Fitting an antibody Fv to an SCP2 domain

The binder covers a largely helical surface of an SCP2 domain-containing protein from Gammaproteobacteria, where aliphatic and aromatic side chains lie among arginines, glutamines and threonines. Every effect on binding described here, like every structure, comes from computation rather than experiment.

Target sequence: MQDARELLTRLPLCFKPDAAGDLSMTAQYLTQHPVYITIENGHCSAHEGLARAPDVTFRIRDDHLIKLMTGRMRGITAFLTGRLKVEGNYRLAQKLQQVFDTSRLR

Starting Fv: VH: EVQLVESGAEVKKPGSSVKVSCKASGGTSSINLISWVRQAPGQGLEWMGRILFEYGFARYAQKFQGRVTITADESTSTAYMELSSLRSEDTAVYYCARIEVPTLLLFMAYWGQGTTVTVSS VL: QSALTQPASVSGSLGQSVTISCTGTSSDIGGGYYVSWYQQHPGKAPNLMIYDTNRASGVSNRFSGSKSGNTASLTISGLQAEDEADYYCSSLTTSQSHVFGGGTKLTVL

Binder residues carry the prefix VH or VL and are numbered sequentially along each chain; residues without a prefix belong to the target. Each mutant is built from and compared with the best design so far, the incumbent.

1. Q: In CDR-H3, VH Leu104 rests against target Ile76, Tyr90, Gln94 and Gln97, and VH Thr103 hydrogen-bonds to Gln94. VH Ser30 bonds to Arg74, while VL Gly32 grazes Asn89 through Arg91. Would VH S30Q, T103Q and L104R with VL G32E be considered an affinity-maturing change?

A: No, it erodes predicted affinity, and the incumbent stays. VL Glu32 gains a salt bridge to Arg91, but VH Arg104 keeps only Ile76, the Arg74 bond goes, and VL Tyr33 and VL Tyr34 leave Tyr90. A charge probably suits the largely nonpolar site around VH 104 poorly, though that replacement is not tested alone.

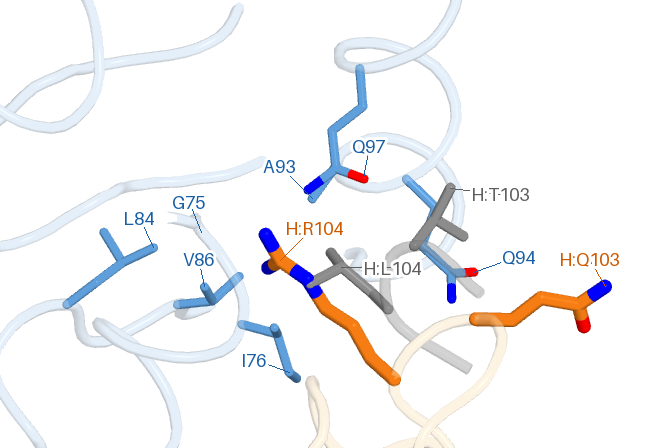
VH L104R and T103Q near target Ile76, Gln94 and Gln97, with old side chains gray, new ones orange and target residues blue. In every panel, a dashed line is a polar contact in that particular model; the text counts only contacts that most of the models share.

2. Q: VL Gln96 in CDR-L3 lies against Phe79 and hydrogen-bonds to its backbone, while VH Glu54 in CDR-H2 only brushes Thr77. Say whether VH E54Q with VL Q96Y raises predicted binding.

A: It doesn't; it lowers it sharply in the model, and both replacements are dropped. VL Tyr96 still meets Phe79 but bonds to the Val86 backbone instead, and VH Gln54 has no stable partner. The ring may be too bulky to preserve the original backbone bond.

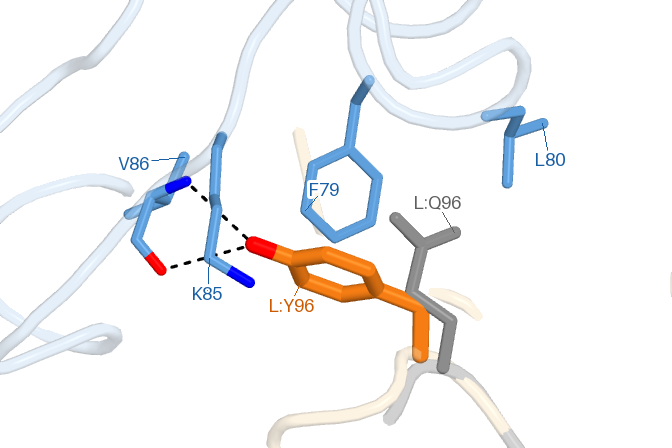
VL Q96Y with target Phe79, Leu80, Lys85 and Val86.

3. Q: VH Phe57 in CDR-H2 skims Leu80 and Thr81. Can you tell me how predicted binding shifts, if at all, with VH F57H?

A: It doesn't shift appreciably in the model, so the incumbent stands. VH His57 settles against Thr81, but this closer contact apparently adds little on its own.

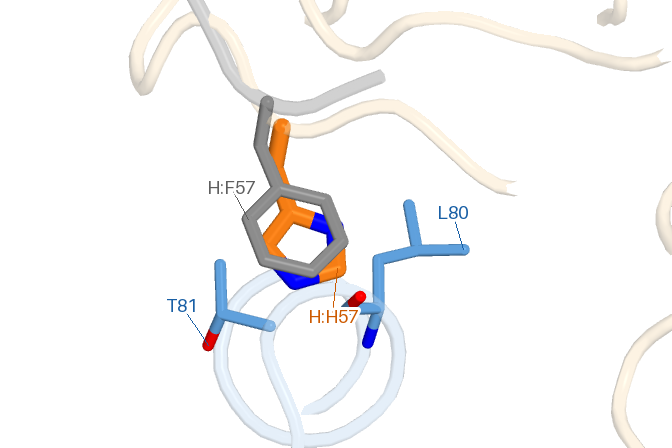
VH F57H beside target Leu80 and Thr81.

4. Q: VH Tyr55 in CDR-H2 leans on Thr77, and VH Phe57 skims Leu80 and Thr81. VH Thr103 bonds to Gln94, and VH Leu104 sits among Ile76, Tyr90, Gln94 and Gln97. Would VH Y55E, F57H, T103G and L104W together mature affinity?

A: Yes, they mature predicted affinity, and all four enter the incumbent. VH Glu55 forms a salt bridge with Arg83, and VH His57 bonds to the Thr81 backbone. VH Trp104 spreads across Gly75, Ile76, Phe79, Leu84, Tyr90, Ala93 and Gln94, while VH Gly103 gives up the Gln94 bond. Charge pairing, broader packing and a more flexible loop could each contribute, but their effects cannot be separated here.

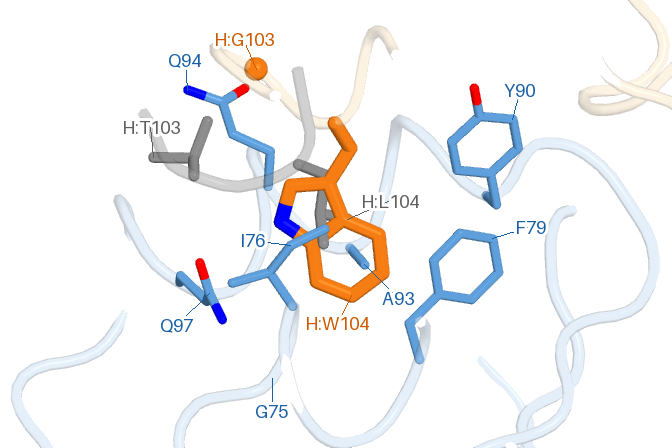
VH L104W and T103G among target Ile76, Phe79, Tyr90 and Gln94.

5. Q: VH Leu33 in CDR-H1 contacts Leu80, and VH Trp104 fills the site between Ile76 and Tyr90. VH Arg59 grazes Phe79 through Gly82, and VL Ile29 has no lasting target contact. Say whether VH L33E, R59F and W104L with VL I29W raises predicted binding.

A: It doesn't; computed binding falls steeply, and the mutant is discarded. The Fv shifts on the target, VH Glu33 loses Leu80, and VH Leu104 reaches only Phe79 and Val86. VH Phe59 and VL Trp29 make little or no contact. Placing a carboxylate beside nonpolar Leu80 is one plausible cause.

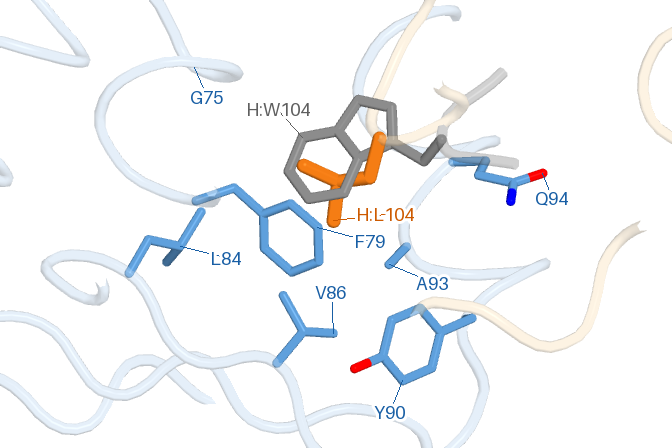
VH W104L with target Phe79, Leu84, Val86 and Tyr90.

6. Q: VL Ile29 in CDR-L1 has no regular partner on the target. How does predicted binding shift, if at all, with VL I29S?

A: Modelled binding stays about level, and the incumbent is kept. Serine makes no stable contact either, which probably explains the indifference.

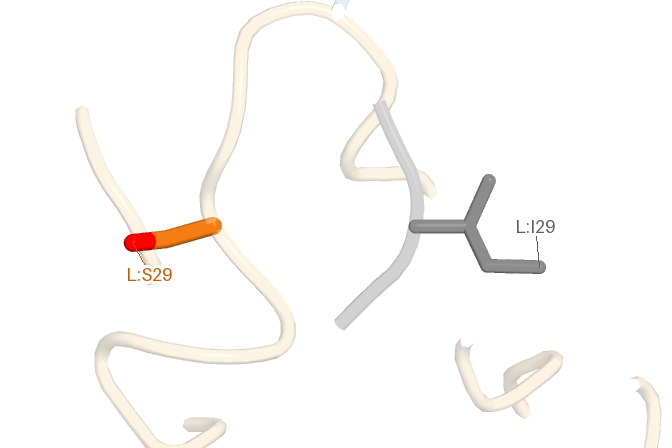
VL I29S, with the old binder laid onto the new pose and no target residue near enough to draw.

7. Q: VL Gln96 touches Phe79 and hydrogen-bonds to its backbone. Would VL Q96N count as an affinity-maturing change?

A: Yes, predicted affinity improves, and the replacement is carried forward. VL Asn96 keeps both interactions, while VL Leu92 now reaches Tyr90 and VH Glu55 reaches Thr81. The same amide on a side chain one carbon shorter may let the surrounding loops sit closer.

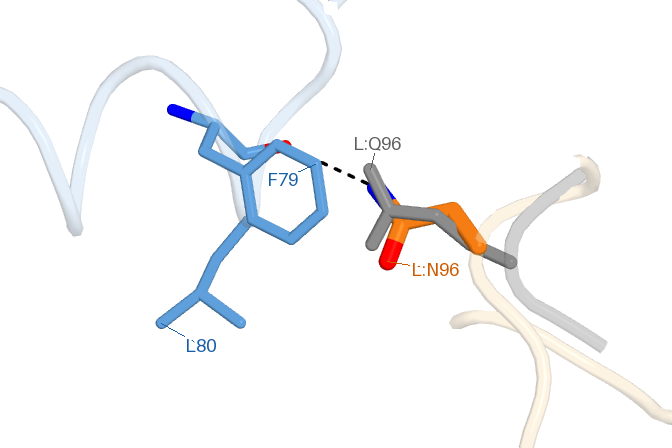
VL Q96N beside target Phe79 and Leu80.

8. Q: VH Leu33 meets Leu80, and VH Trp104 occupies its broad site, now also bonding to Gln97. VL Tyr33 lies against Tyr90, and VL Leu92 against Phe79 and Tyr90. Say whether VH L33V and W104L with VL Y33W and L92R raises predicted binding.

A: It doesn't; the predicted loss is large, and the incumbent remains. VH Val33 scarcely reaches Leu80, VH Leu104 contacts just Phe79 and Val86, and VL Trp33 moves to Phe79. VL Arg92 makes only glancing contacts. Disturbing several nonpolar contacts at once probably undermines the fit.

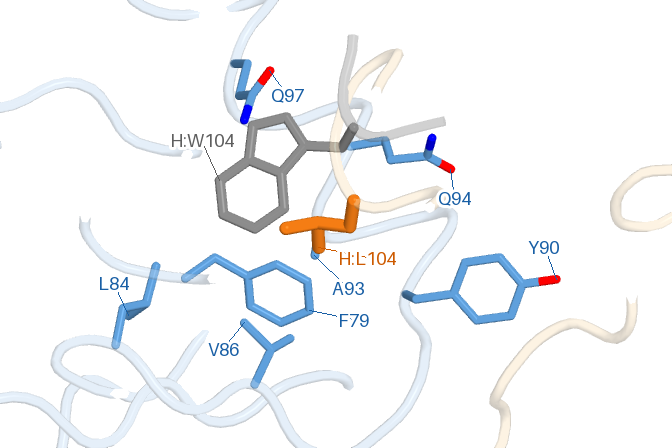
VH W104L amid target Phe79, Val86, Tyr90 and Gln97.

9. Q: VH Ser30 bonds to Arg74, and the VL Gly32 backbone to Arg91. In CDR-H3, VH Val101 rests on Ile76, while VH Leu106 brushes Ile76, Leu80 and Tyr90. Could you tell me how predicted binding shifts, if at all, with VH S30R, V101P and L106F plus VL G32H?

A: It shifts downward in the model, so none is kept. VH Phe106 gains packing against Ile76, Phe79 and Leu80, as does VL His32 against Asn89 and Arg91, and VH Pro101 retains Ile76. However, VH Arg30 loses the Arg74 bonds and VH Trp104 loses Leu84. The contacts do not clearly explain the decline, though proline might strain the loop.

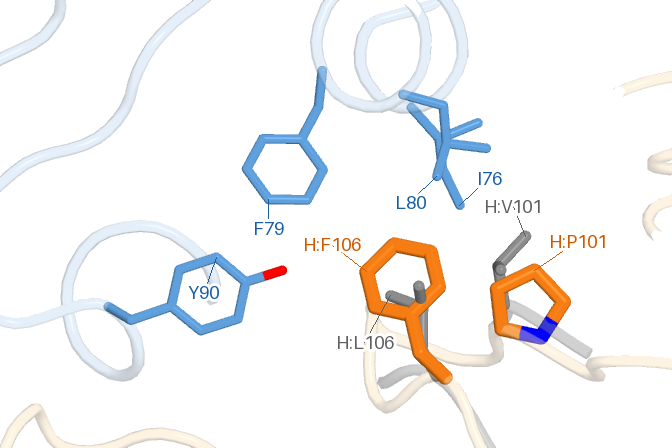
VH L106F and V101P with target Ile76, Phe79, Leu80 and Tyr90.

10. Q: VH Ser30 in CDR-H1 hydrogen-bonds to Arg74 through both backbone and side chain. Would VH S30M be considered affinity-maturing?

A: No, predicted affinity stays flat, and serine remains. VH Met30 only grazes Arg74, and VH Ile31 loses its contact with that residue too. These interactions seem dispensable, perhaps because water can satisfy the arginine equally well.

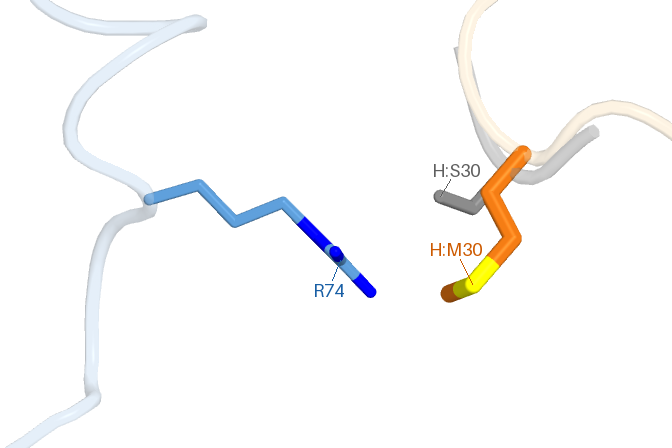
VH S30M beside target Arg74.

11. Q: VH Ser30 bonds to Arg74, and VH Glu55 pairs with Arg83 and touches Thr81. In CDR-L1, VL Gly31 bonds backbone to backbone with Tyr90, which VL Tyr33 also contacts. Say whether VH S30R and E55Q with VL G31A and Y33K raises predicted binding.

A: It doesn't; it lowers computed binding, and the incumbent holds. VH Gln55 touches Thr77 and Thr81 but forms no salt bridge, and VH Arg30 brings positive charge close to Arg74. VL Lys33 still meets Tyr90, yet both VL Ala31 and VH Trp104 lack the backbone bonds to it. Poorer charge matching and a looser hold on Tyr90 are both plausible causes.

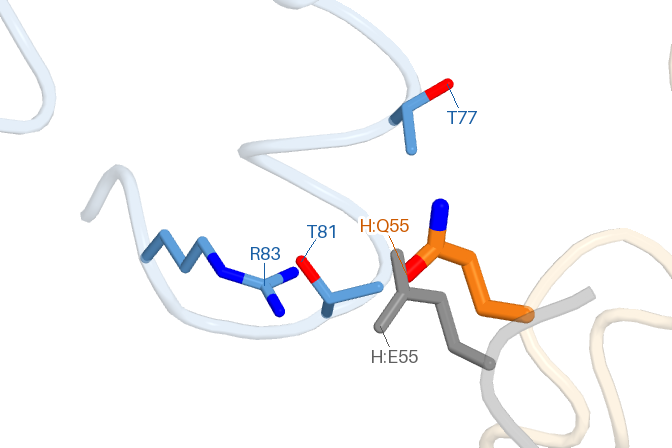
VH E55Q with target Thr77, Thr81 and Arg83.

12. Q: VH Ser30 and VH Ile31 engage Arg74, VH Glu55 pairs with Arg83, and VL Asn96 bonds to the Phe79 backbone. How, if at all, does predicted binding shift with VH S30R, I31L and E55D plus VL N96Y?

A: It shifts far downward in the model, and the mutant is set aside. VH Asp55 preserves the salt bridge, but the Arg74 contacts fade and VH His57 loses its Thr81 bond. VL Tyr96 again bonds to Val86 in place of Phe79. Its presence in two large losses makes it a suspect, although it is never tested alone.

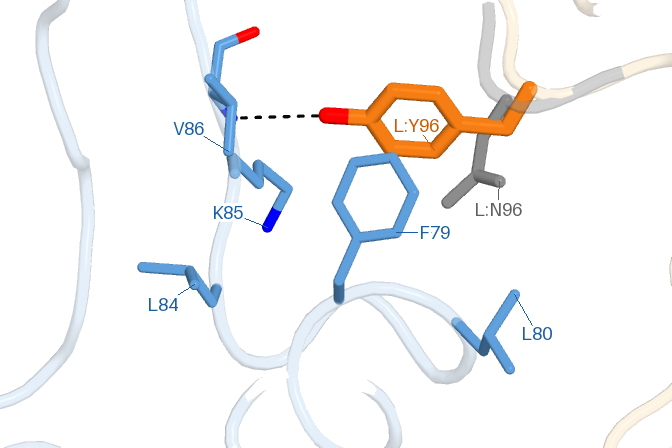
VL N96Y near target Phe79, Leu80, Leu84 and Val86.

13. Q: VH Trp104 contacts Gly75, Ile76, Phe79, Leu84, Tyr90, Ala93 and Gln94, and bonds to Gln97. Would VH W104L alone be an affinity-maturing change?

A: No, predicted affinity stays flat, and the incumbent keeps tryptophan. VH Leu104 nestles against Ile76, Tyr90, Ala93, Gln94 and Gln97, with backbone bonds to Tyr90 and Gln94. Either hydrophobic residue appears to serve. The losses in mutants 5 and 8 therefore probably depend on the accompanying replacements, and tryptophan alone is unlikely to explain the gain in mutant 4.

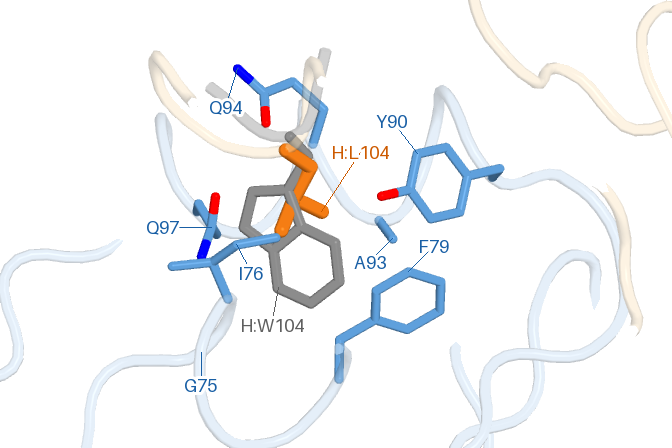
VH W104L among target Ile76, Tyr90, Ala93, Gln94 and Gln97.

14. Q: VL Tyr33 in CDR-L1 lies against target Tyr90. Say whether VL Y33M raises predicted binding.

A: It doesn't; modelled binding drops, so tyrosine stays. VL Met33 still touches Tyr90, but VL Leu92 no longer does. A rigid ring may organize this cluster better than a flexible chain.

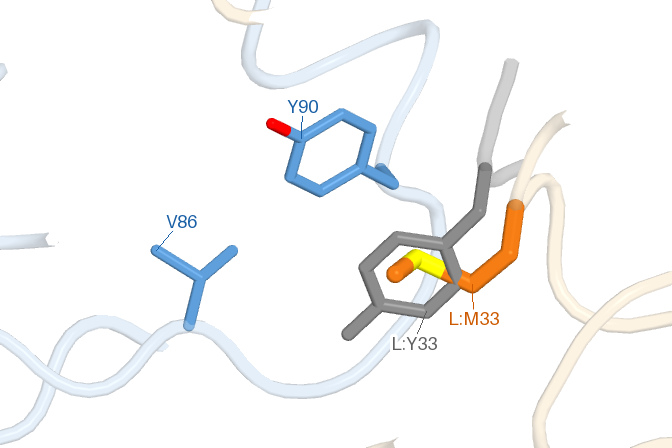
VL Y33M with target Val86 and Tyr90.

15. Q: VH Leu105 in CDR-H3 just brushes Gln94, and VL His98 in CDR-L3 has no persistent target contact. Can you tell me how predicted binding shifts, if at all, with VH L105M and VL H98W?

A: It shifts upward in the model, and both join the incumbent. VH Met105 still only brushes Gln94, and VL Trp98 finds no stable target partner. VH Trp104 gains a backbone bond to Gln94, while the two contacts gained in mutant 7 lapse. Direct contacts do not explain the improvement; the loops may be supported differently.

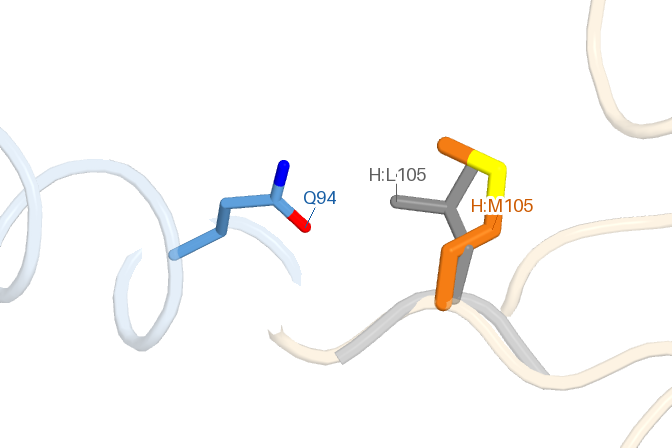
VH L105M beside target Gln94.

Mutant 15 is the best design overall, with a confidently modelled interface and predicted binding far better than at the start. It carries VH Y55E, F57H, T103G, L104W and L105M, with VL Q96N and H98W.

Final Fv: VH: EVQLVESGAEVKKPGSSVKVSCKASGGTSSINLISWVRQAPGQGLEWMGRILFEEGHARYAQKFQGRVTITADESTSTAYMELSSLRSEDTAVYYCARIEVPGWMLFMAYWGQGTTVTVSS VL: QSALTQPASVSGSLGQSVTISCTGTSSDIGGGYYVSWYQQHPGKAPNLMIYDTNRASGVSNRFSGSKSGNTASLTISGLQAEDEADYYCSSLTTSNSWVFGGGTKLTVL

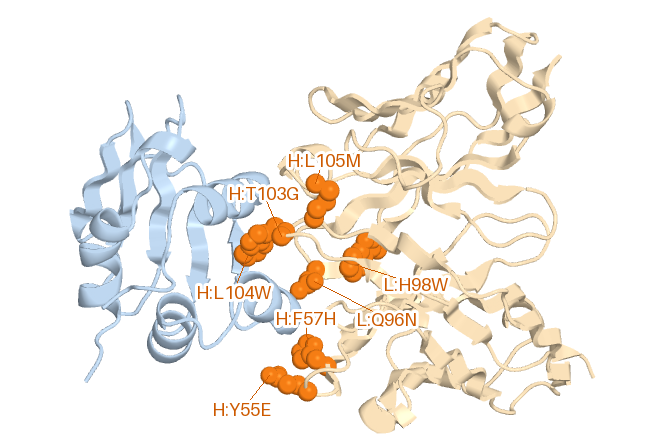
The whole final complex, with the target pale blue, the binder pale orange and side chains that differ from the start as orange spheres.

For this target, the predictions favor nonpolar coverage of Ile76, Phe79, Leu80 and Tyr90. That means tryptophan or leucine at VH 104, tyrosine at VL 33, and probably leucine at VH 33 and VL 92. Around this core they favor hydrogen bonds to the target backbone, most clearly from the short amide of VL Asn96, with VL Gly31 and VH His57 supplying others. Acidic VH Glu55 and VL Asp52 pair with Arg83 and Arg91, though neither is tested alone. VH Gly103, VH Met105 and VL Trp98 are supported only in combinations, while VH 30 tolerates methionine and VL 29 tolerates serine.

The predictions disfavor methionine at VL 33. Less certainly, because these replacements come in groups, they argue against tyrosine at VL 96, arginine at VH 30, and charged residues at VH 33, VH 104 or VL 92, which face the target's nonpolar patch.